# Fitting a nanobody to Immunity protein 10

The target is Immunity protein 10 from Stenotrophomonas, or possibly one domain of it.

Target sequence: MYTFNASVVFIEDDSHCLVVGLADGADDPSHYLILQSSRNFDEQDIRLGMDRLHLEIGGALQPCYGGLESVVLREVSLELLISGEARKKLGIDGAIEVVLTDVSCRARLDVALAQMCAANGVPFVAERK

The binder is a 120-residue nanobody, with the starting sequence: EVQLVESGGGLVQAGGSLRLSCAASGFTRGLISRTWYRQAPGKEREWVAAIRFGVLTYYADSVKGRFTISRDNSKNTVYLQMNSLKPEDTAVYYCNVRSLVPGPEGEDYWGQGTQVTVSS

Structure prediction before any mutation:
Amino acid sequence: MYTFNASVVFIEDDSHCLVVGLADGADDPSHYLILQSSRNFDEQDIRLGMDRLHLEIGGALQPCYGGLESVVLREVSLELLISGEARKKLGIDGAIEVVLTDVSCRARLDVALAQMCAANGVPFVAERK
Amino acid sequence: EVQLVESGGGLVQAGGSLRLSCAASGFTRGLISRTWYRQAPGKEREWVAAIRFGVLTYYADSVKGRFTISRDNSKNTVYLQMNSLKPEDTAVYYCNVRSLVPGPEGEDYWGQGTQVTVSS
């Protein structure tokens, strides 16, 4: 299980990509989660298998591409289930859980994650109260 | 074609400040990070600071607390604010962009460098 409290949430959406990031700080964070869905891929990207959803966490030696199995956005947390192969690459034993310390970003996260997951064929659920 | 242009170097007395800029153009996909390196004469190039996704910042221990990396609103220019400069900060400072591709097949782009000289 990879878990942390996010004090930083950032979302960037432009013609190149959609990025959702959460971190336990902006300056040299100990923990972070980055999801990136690129809109354009060149032949090198495809050859290297980088035409899939980029998933990165702080402390891992490398990101993984693909392997995100589901995303649940709860009232005060975000939960990601990942494949066994992705767990090996990321060096973790279980799911990823991020606690939202500032829930004002939740609506923006919901919209961004829904888009990202739909584009990549990943089941996404946002819990209602 | 990706191009990186550093500017803002110069001569400054110890204890002074400089702000370096790295302007980037020609990218074919999203930029993940911008990184500053420096190289003093006769020494190997060393990592200084990085900004990822315009938000997450990282610093070498030797500059932590004195240097601040940031990105402008256009996302094309990254700054390195250098305060409390010391003679050992004297070097040519280089900006680097690395694409998402990991390992030796990754695309690294370098600028020409800008000289920073700190006199005692």
């Amino acid at each position: 299980m990879y878990t942390f409290n996010a004090s930083v949430v950032f979302i960037e959406d432009d013609s190149h990509c959609l990025v959702v990031g959460l971190a336990d700080g902006a300056d040299d964070p100990s923990h972070y989660l980055i999801l990136q869905s690129s809109r354009n891929f060149d032949e090198q990207d495809i050859r290297l298998g980088m035409d899939r959803l980029h998933l990165e966490i702080g402390g891992a030696l490398q990101p993984c591409y693909g392997g995100l199995e589901s995303v649940v956005l709860r009232e005060v947390s975000l939960e990601l289930l990942i494949s066994g192969e992705a767990r090996k690459k990321l060096g973790i034993d279980g799911a990823i859980e991020v606690v939202l310390t500032d829930v004002s970003c939740r609506a923006r996260l919901d919209v961004a994650l829904a888009q990202m997951c739909a584009a990549n064929g990943v089941p996404f659920v946002a819990e209602r109260k | 074609e990706v191009q990186l242009v550093e500017s803002g170097g110069g001569l400054v007395q110890a204890g002074g400040s400089l702000r370096l800029s790295c302007a980037a153009s020609g990218f074919t996909r999203g930029l993940i990070s911008r990184t500053w390196y420096r190289q003093a004469p006769g020494k190997e190039r060393e990592w200084v600071a990085a900004i990822r996704f315009g938000v997450l910042t990282y610093y070498a221990d030797s500059v932590k607390g004195r240097f601040t990396i940031s990105r402008d609103n256009s996302k094309n220019t990254v700054y390195l604010q250098m305060n409390s400069l010391k003679p050992e900060d004297t070097a040519v400072y280089y900006c680097n962009v690395r694409s998402l591709v990991p390992g030796p097949e990754g695309e690294d782009y370098w600028g020409q460098g800008t000289q920073v000289t700190v006199s005692s």

The site centres on the target's strands, where hydrophobic Phe10, Tyr32 and Ile34 lie alongside acidic Glu12 and Glu56. It also takes in a loop running from Ala26 to Pro29 and a helical stretch carrying Gln44, Asp45 and Leu48. Of the nanobody's three binding loops, CDR2 starts against the strands and that loop, while CDR1 and CDR3 reach the helix.

All structures and binding outcomes here are computed rather than measured. Residues are numbered sequentially along each chain, without an antibody numbering scheme. Each mutant is made from the working design, the best so far, and compared with it.

## 1. Ser99 to Arg

Changing Ser99 to Arg in CDR3 increases predicted binding. The serine has no lasting contact, whereas arginine forms salt bridges with target Asp42 and Asp45 and lies against Gln44, hydrogen bonding to it. A long, positive side chain appears to suit this acidic patch. Binder Pro102 also gains contact with target Leu48, and binder Gly103 a backbone hydrogen bond to target Gln62. Arg99 joins the working design.

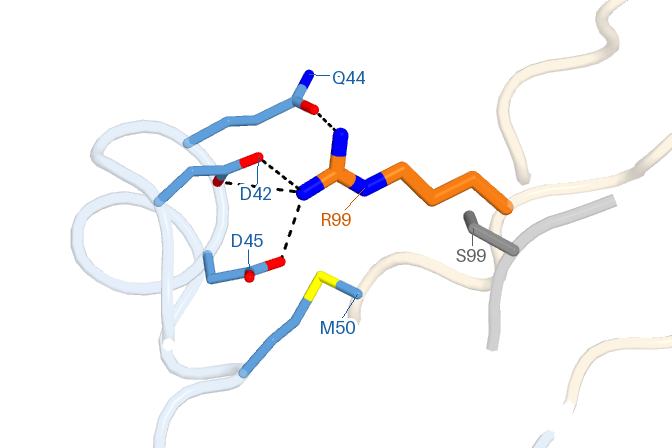
Ser99 to Arg near target Asp42, Gln44 and Asp45, with the old binder laid onto the new pose (old side chain gray, new one orange, target residues blue). The close-ups each come from a single predicted structure, whose polar contacts are dashed; only those that persist from model to model count as bonds in the text.

## 2. Arg29 to Tyr and Tyr58 to Asp

The mutant combining Arg29 to Tyr and Tyr58 to Asp is predicted to be a far weaker binder. In the working design, CDR1's Arg29 hydrogen bonds to the backbone of target Met50, and CDR2's Tyr58 rests on target Asp28 and Pro29. The mutant has no reliable pose and is dropped. An aspartate beside target Asp28 could be repelled, but either substitution may be responsible.

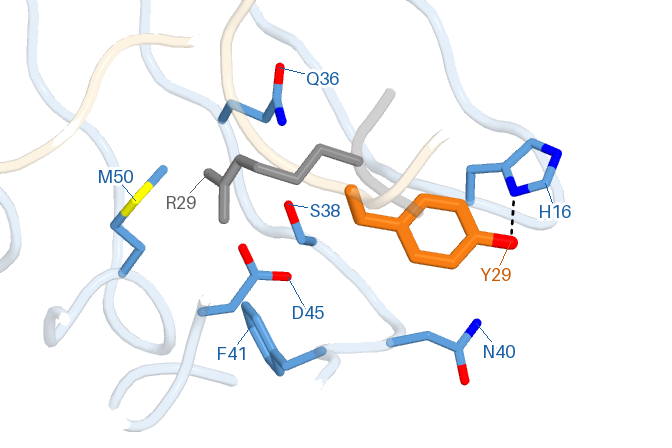
Arg29 to Tyr near target Phe41, Asp45 and Met50.

## 3. Arg29 to Tyr and Tyr58 to Leu

With Arg29 to Tyr and Tyr58 to Leu, modelled binding is far weaker than in the working design, which stands. The same contacts are at stake, and again no dependable pose emerges. Leucine is uncharged, so repulsion at position 58 cannot explain both results. The shared Tyr29 is one suspect, and the missing aromatic ring at 58 is another.

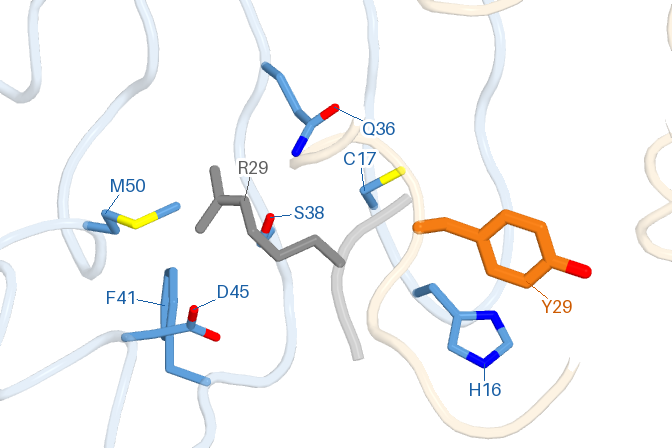
Arg29 to Tyr near target His16, Gln36, Asp45 and Met50.

## 4. Phe53 to Pro

In this binder, Phe53 to Pro sharply reduces predicted binding. The CDR2 phenylalanine covers Phe10 and Ile34 on the target's strands, while the proline mutant cannot be placed with confidence. Proline removes a broad hydrophobic surface and restricts the backbone, so it may spoil both the packing and the loop's shape. Phe53 stays.

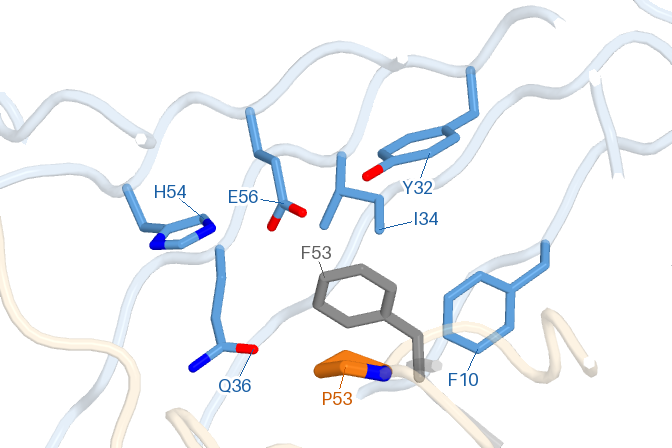
Phe53 to Pro near target Phe10, Tyr32 and Ile34.

## 5. Leu56 to Asn and Arg99 to Leu

The computed interface for Leu56 to Asn with Arg99 to Leu is far worse than the working design's. CDR2's Leu56 normally nestles against target Ala23, Pro29 and Tyr32, a poor setting for a polar amide, and leucine at 99 cannot make salt bridges to target Asp42 and Asp45. Either loss could matter. The mutant has no convincing pose and is set aside.

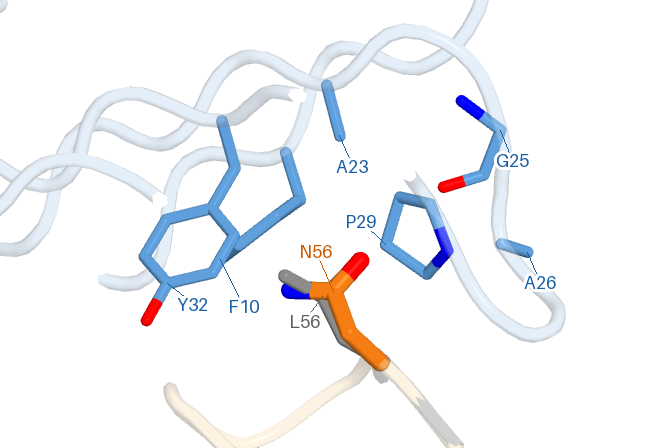
Leu56 to Asn, laid onto the earlier design's pose, near target Ala23, Pro29 and Tyr32.

## 6. Arg52 to Val and Tyr58 to Leu

For Arg52 to Val with Tyr58 to Leu, predicted affinity is sharply down. CDR2's Arg52 makes a salt bridge with target Glu56 and a hydrogen bond to Tyr32, neither of which a valine side chain can supply. Leucine, meanwhile, lacks the flat ring that lies on target Asp28 and Pro29. The pose is uncertain and the two effects cannot be separated. Neither substitution is kept.

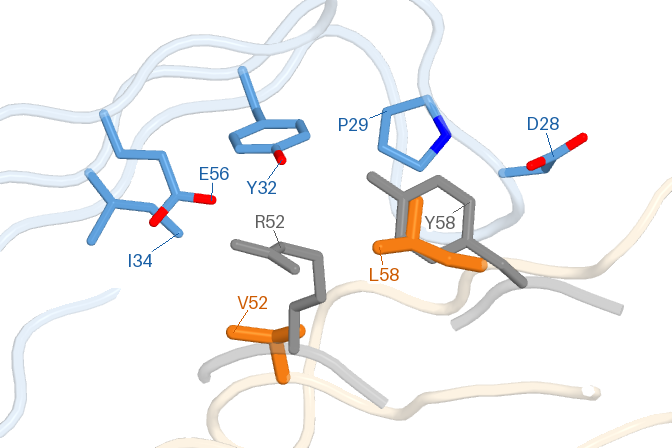
Arg52 to Val and Tyr58 to Leu near target Asp28, Pro29, Tyr32 and Glu56.

## 7. Leu56 to Ser

According to the prediction, Leu56 to Ser greatly decreases binding. No trustworthy pose remains, and this time the effect belongs to one position. Small, polar serine probably cannot fill the space that leucine occupies against target Ala23, Pro29 and Tyr32. The working design keeps Leu56.

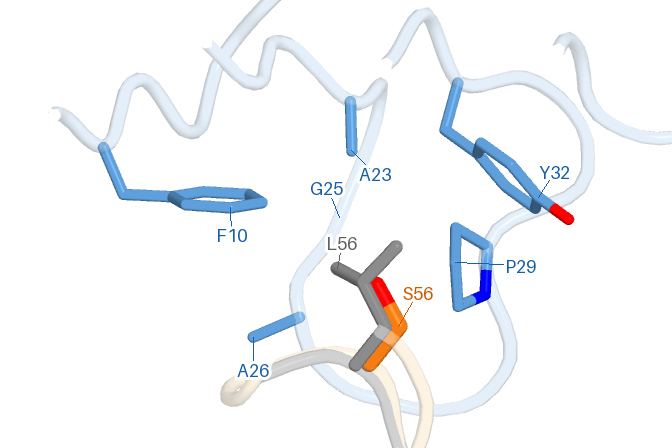
Leu56 to Ser, laid onto the earlier design's pose, near target Ala23, Pro29 and Tyr32.

## 8. Arg52 to Gly and Pro104 to Leu

The mutant carrying Arg52 to Gly and Pro104 to Leu is expected to be much the weaker binder. Its placement is unresolved, and it is discarded. CDR3's Pro104 only grazes target Gln62, so losing Arg52's bonds to target Glu56 and Tyr32 seems the likelier cause, although both substitutions could also loosen their loops.

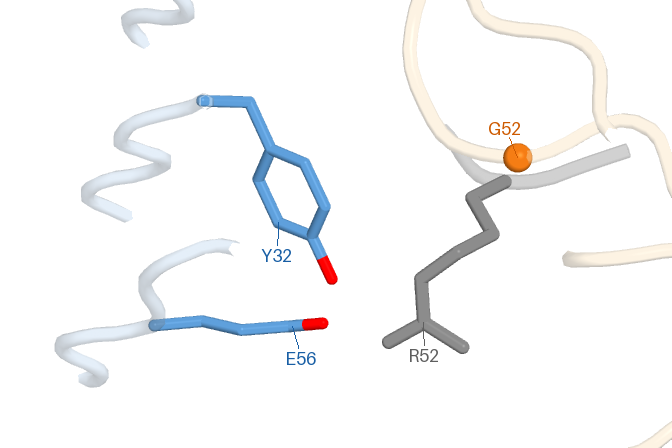
Arg52 to Gly near target Tyr32 and Glu56.

## 9. Thr57 to Arg

With Thr57 to Arg, modelled binding is stronger than in the working design. This CDR2 position pairs its backbone with those of target Ala26 and Asp28. Arginine preserves that pairing and trades threonine's additional hydrogen bond to Ala26 for a salt bridge with target Asp27, plausibly a better use of an acidic loop. Binder Tyr59 also gains a backbone hydrogen bond to target Asp28. Arg57 is carried forward.

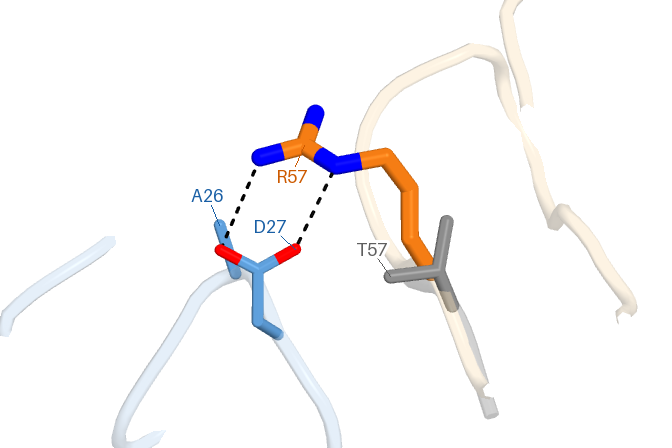
Thr57 to Arg near target Ala26 and Asp27.

## 10. Gly30 to Val and Arg57 to Tyr

Together, Gly30 to Val and Arg57 to Tyr hardly alter predicted binding. In CDR1, glycine's faint contact with target Gln36 gives way to valine packing against Cys17. Tyr57 keeps the backbone bond to target Asp28 but loses the links to Ala26 and Asp27.

Nearby, binder Arg52 loses its salt bridge, and binder Phe53 shifts from target Phe10 and Val19 to Tyr32, His54 and Glu56. Gains and losses may cancel, and the working design is unchanged.

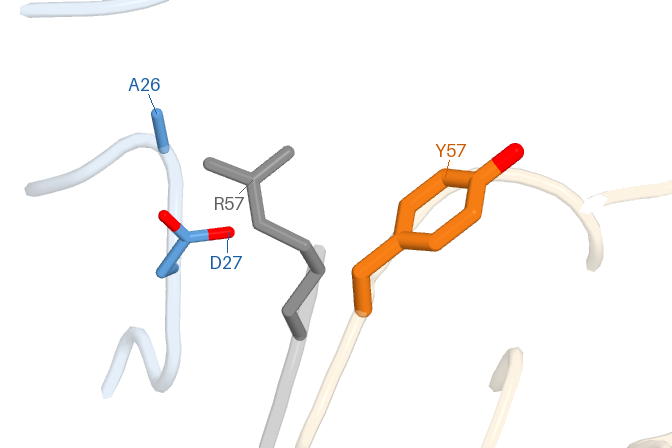
Arg57 to Tyr near target Ala26 and Asp27.

## 11. Gly30 to Ser

The computed interface for Gly30 to Ser is about as good as the working design's. Glycine only brushes target Gln36, and serine finds no steady partner for its hydroxyl. The backbone hydrogen bond from binder Gly103 to target Gln62 disappears at little apparent cost. Gly30 stays.

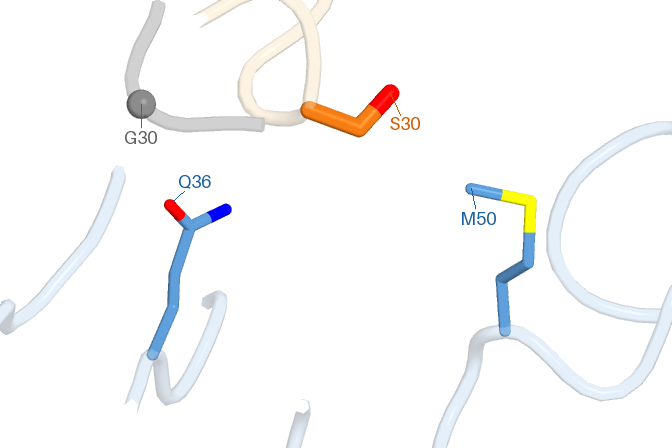
Gly30 to Ser near target Gln36 and Met50, with the old binder laid onto the new pose.

## 12. Leu31 to Thr and Tyr58 to Phe

For Leu31 to Thr with Tyr58 to Phe, predicted affinity is up. In CDR1, threonine retains leucine's packing against target Gln36 and His54 and adds a hydrogen bond to Tyr65, which seems to suit these fairly polar neighbours. Phe58 keeps an aromatic ring, now against target Pro29 and Tyr32 instead of Asp28 and Pro29.

Binder Arg52 loses its hydrogen bond to target Tyr32, and framework Lys64 its salt bridge with target Asp28. Both substitutions enter the working design, though neither can be credited alone.

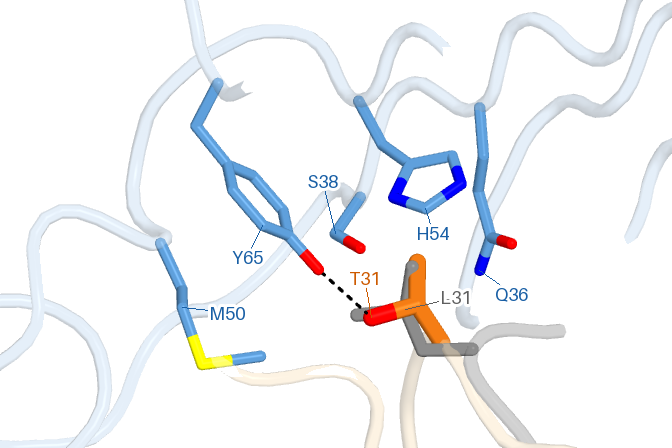
Leu31 to Thr near target Gln36, His54 and Tyr65.

## 13. Phe53 to Tyr and Gly103 to Ser

As modelled, Phe53 to Tyr with Gly103 to Ser leaves binding about the same. Tyrosine preserves the ring's contacts with target Phe10, Val19, Ile34 and Gln36, adding a hydrogen bond to Gln36. In CDR3, Ser103 gives up glycine's backbone bond to target Gln62 and scarcely meets it. The changes may offset each other or both be minor, and neither is adopted.

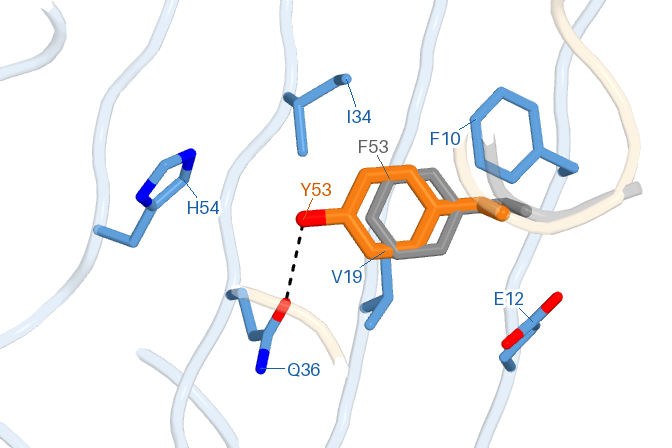
Phe53 to Tyr near target Phe10, Val19, Ile34 and Gln36.

## 14. Thr28 to Pro and Val101 to Thr

The mutant pairing Thr28 to Pro with Val101 to Thr is predicted to be the stronger binder, and becomes the working design. In CDR1, Thr28 has no stable contact and proline only skims target Asp42. In CDR3, Thr101 retains valine's contact with target Leu48 but not Met50. Hydrogen bonds from binder Thr31 to target Tyr65 and from binder Arg99 to target Gln44 also vanish. These contacts do not explain the gain, though proline might usefully stiffen CDR1.

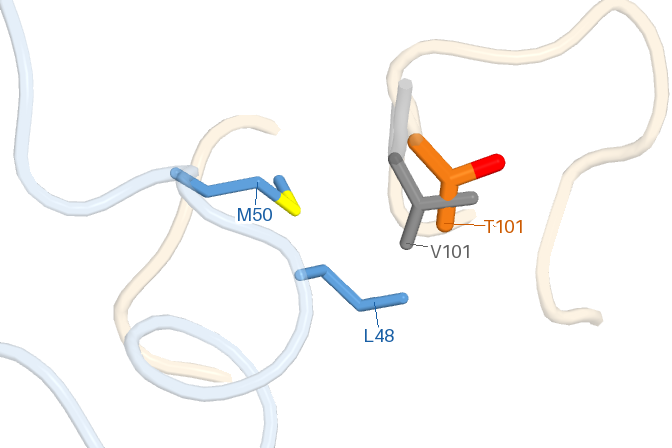
Val101 to Thr near target Leu48 and Met50.

## 15. Arg99 to Pro and Leu100 to Ile

With Arg99 to Pro and Leu100 to Ile, modelled binding is weaker than in the working design. Proline forfeits the salt bridges to target Asp42 and Asp45 and hardly reaches Gln44. Ile100 keeps the backbone hydrogen bond to target Tyr65 and adds packing against His54 and Pro63.

Among other shifts, binder Arg29 picks up target Asp45, while binder Thr31, Phe53 and Pro102 lose some packing. Removing Arg99 plausibly outweighs the gains, and the pair is dropped.

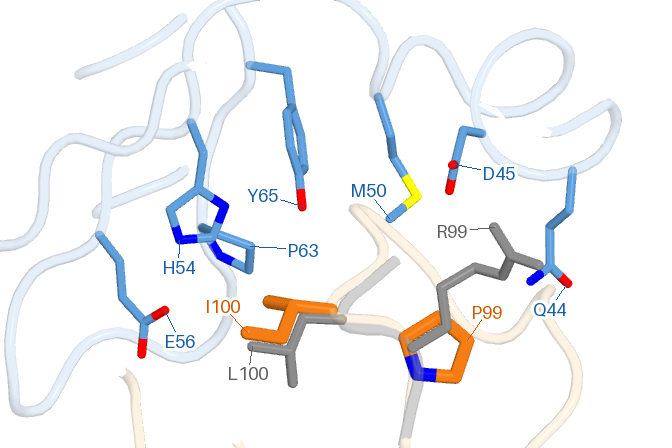
Arg99 to Pro and Leu100 to Ile near target Gln44, Asp45, His54, Pro63 and Tyr65.

## 16. Arg57 to Lys

In this binder, Arg57 to Lys makes little difference to predicted binding. Lysine keeps the backbone bonds to target Ala26 and Asp28 but lacks the salt bridge with Asp27. That particular bridge therefore looks dispensable, perhaps because a positive charge near the acidic loop is enough. Arg57 stays.

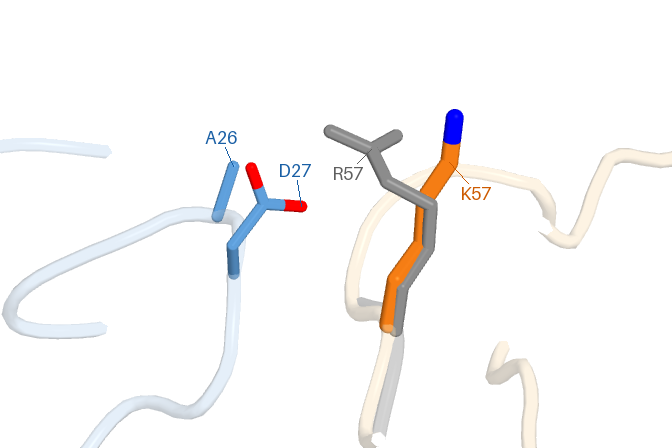
Arg57 to Lys near target Ala26 and Asp27.

## 17. Arg52 to Tyr and Arg99 to Met

The computed interface for Arg52 to Tyr with Arg99 to Met is worse than the working design's. Tyr52 exchanges the salt bridge with target Glu56 for packing against Ile34. Met99 is long but neutral, and holds none of arginine's contacts around target Asp42 and Asp45. Binder Arg29 again takes up Asp45, while binder Thr31 and Thr101 lose packing. Poorer charge pairing is a likely cause, at either position or both, and the two arginines remain.

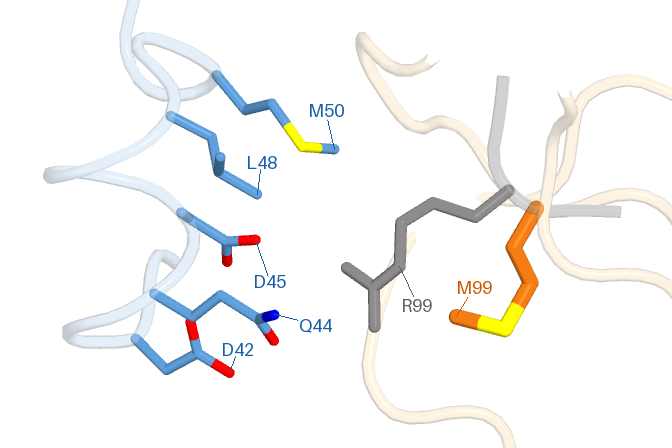
Arg99 to Met near target Asp42, Gln44, Asp45 and Met50.

## 18. Leu56 to Val and Thr101 to Leu

For Leu56 to Val with Thr101 to Leu, predicted affinity is steeply down. Leu56 now lies against target Phe10, Ala23 and Tyr32, whereas the shorter valine meets only Pro29. Position 101 switches from target Leu48 to Met50. New hydrogen bonds from binder Thr31 to target His54 and from binder Arg99 to target Gln44 do not compensate. The earlier serine result points to position 56, though Leu101 may contribute. Neither substitution is kept.

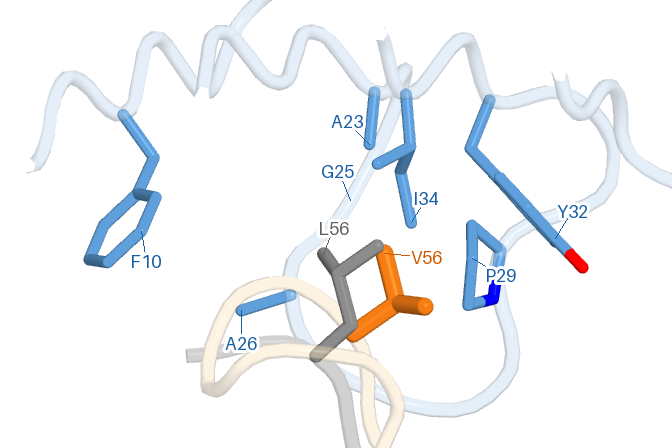
Leu56 to Val near target Phe10, Ala23, Pro29 and Tyr32.

## The resulting design

The best design overall is mutant 14, which carries Thr28 to Pro, Leu31 to Thr, Thr57 to Arg, Tyr58 to Phe, Ser99 to Arg and Val101 to Thr. It is predicted to bind far better than the starting nanobody, with a confidently modelled interface.

Final sequence: EVQLVESGGGLVQAGGSLRLSCAASGFPRGTISRTWYRQAPGKEREWVAAIRFGVLRFYADSVKGRFTISRDNSKNTVYLQMNSLKPEDTAVYYCNVRRLTPGPEGEDYWGQGTQVTVSS

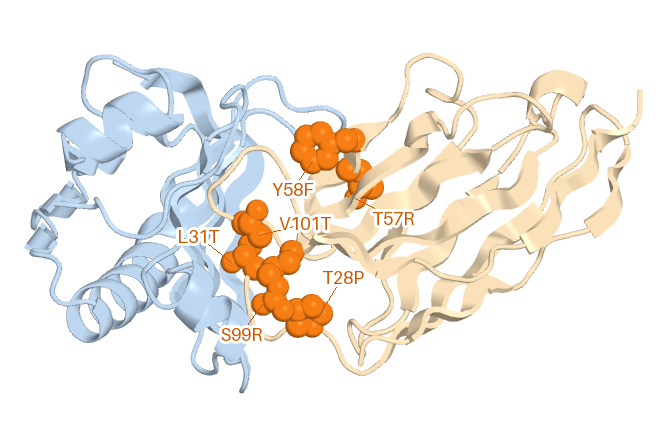
The whole final complex, with the target pale blue, the binder pale orange and the side chains that differ from the start as orange spheres.

## What this target wants from a binder

The predictions favor a hydrophobic centre in CDR2. Binder position 53 suits an aromatic ring over target Phe10, Val19 and Ile34, and position 56 suits leucine against target Phe10, Ala23 and Tyr32. A ring at 58, over target Pro29, also looks useful, although that position is never changed alone.

Around this centre, they favor positive charge facing the target's acids. The clearest cases are binder Arg99 at target Asp42 and Asp45, and arginine or lysine at 57, whose backbone pairs with the target's loop. Binder Arg52 at target Glu56 has support only from double mutants, and its salt bridge is lost once without a net penalty. Framework Arg71 and Lys75 both meet target Glu12, but are untested.

There appears to be more freedom at binder positions 30 and 103, and threonine is accommodated at 31 and 101. The changes to avoid, on these predictions, are proline at 53, smaller or polar residues at 56, and combinations that remove Arg52, Arg99 or the ring at 58. Replacing Arg29 with tyrosine also remains suspect.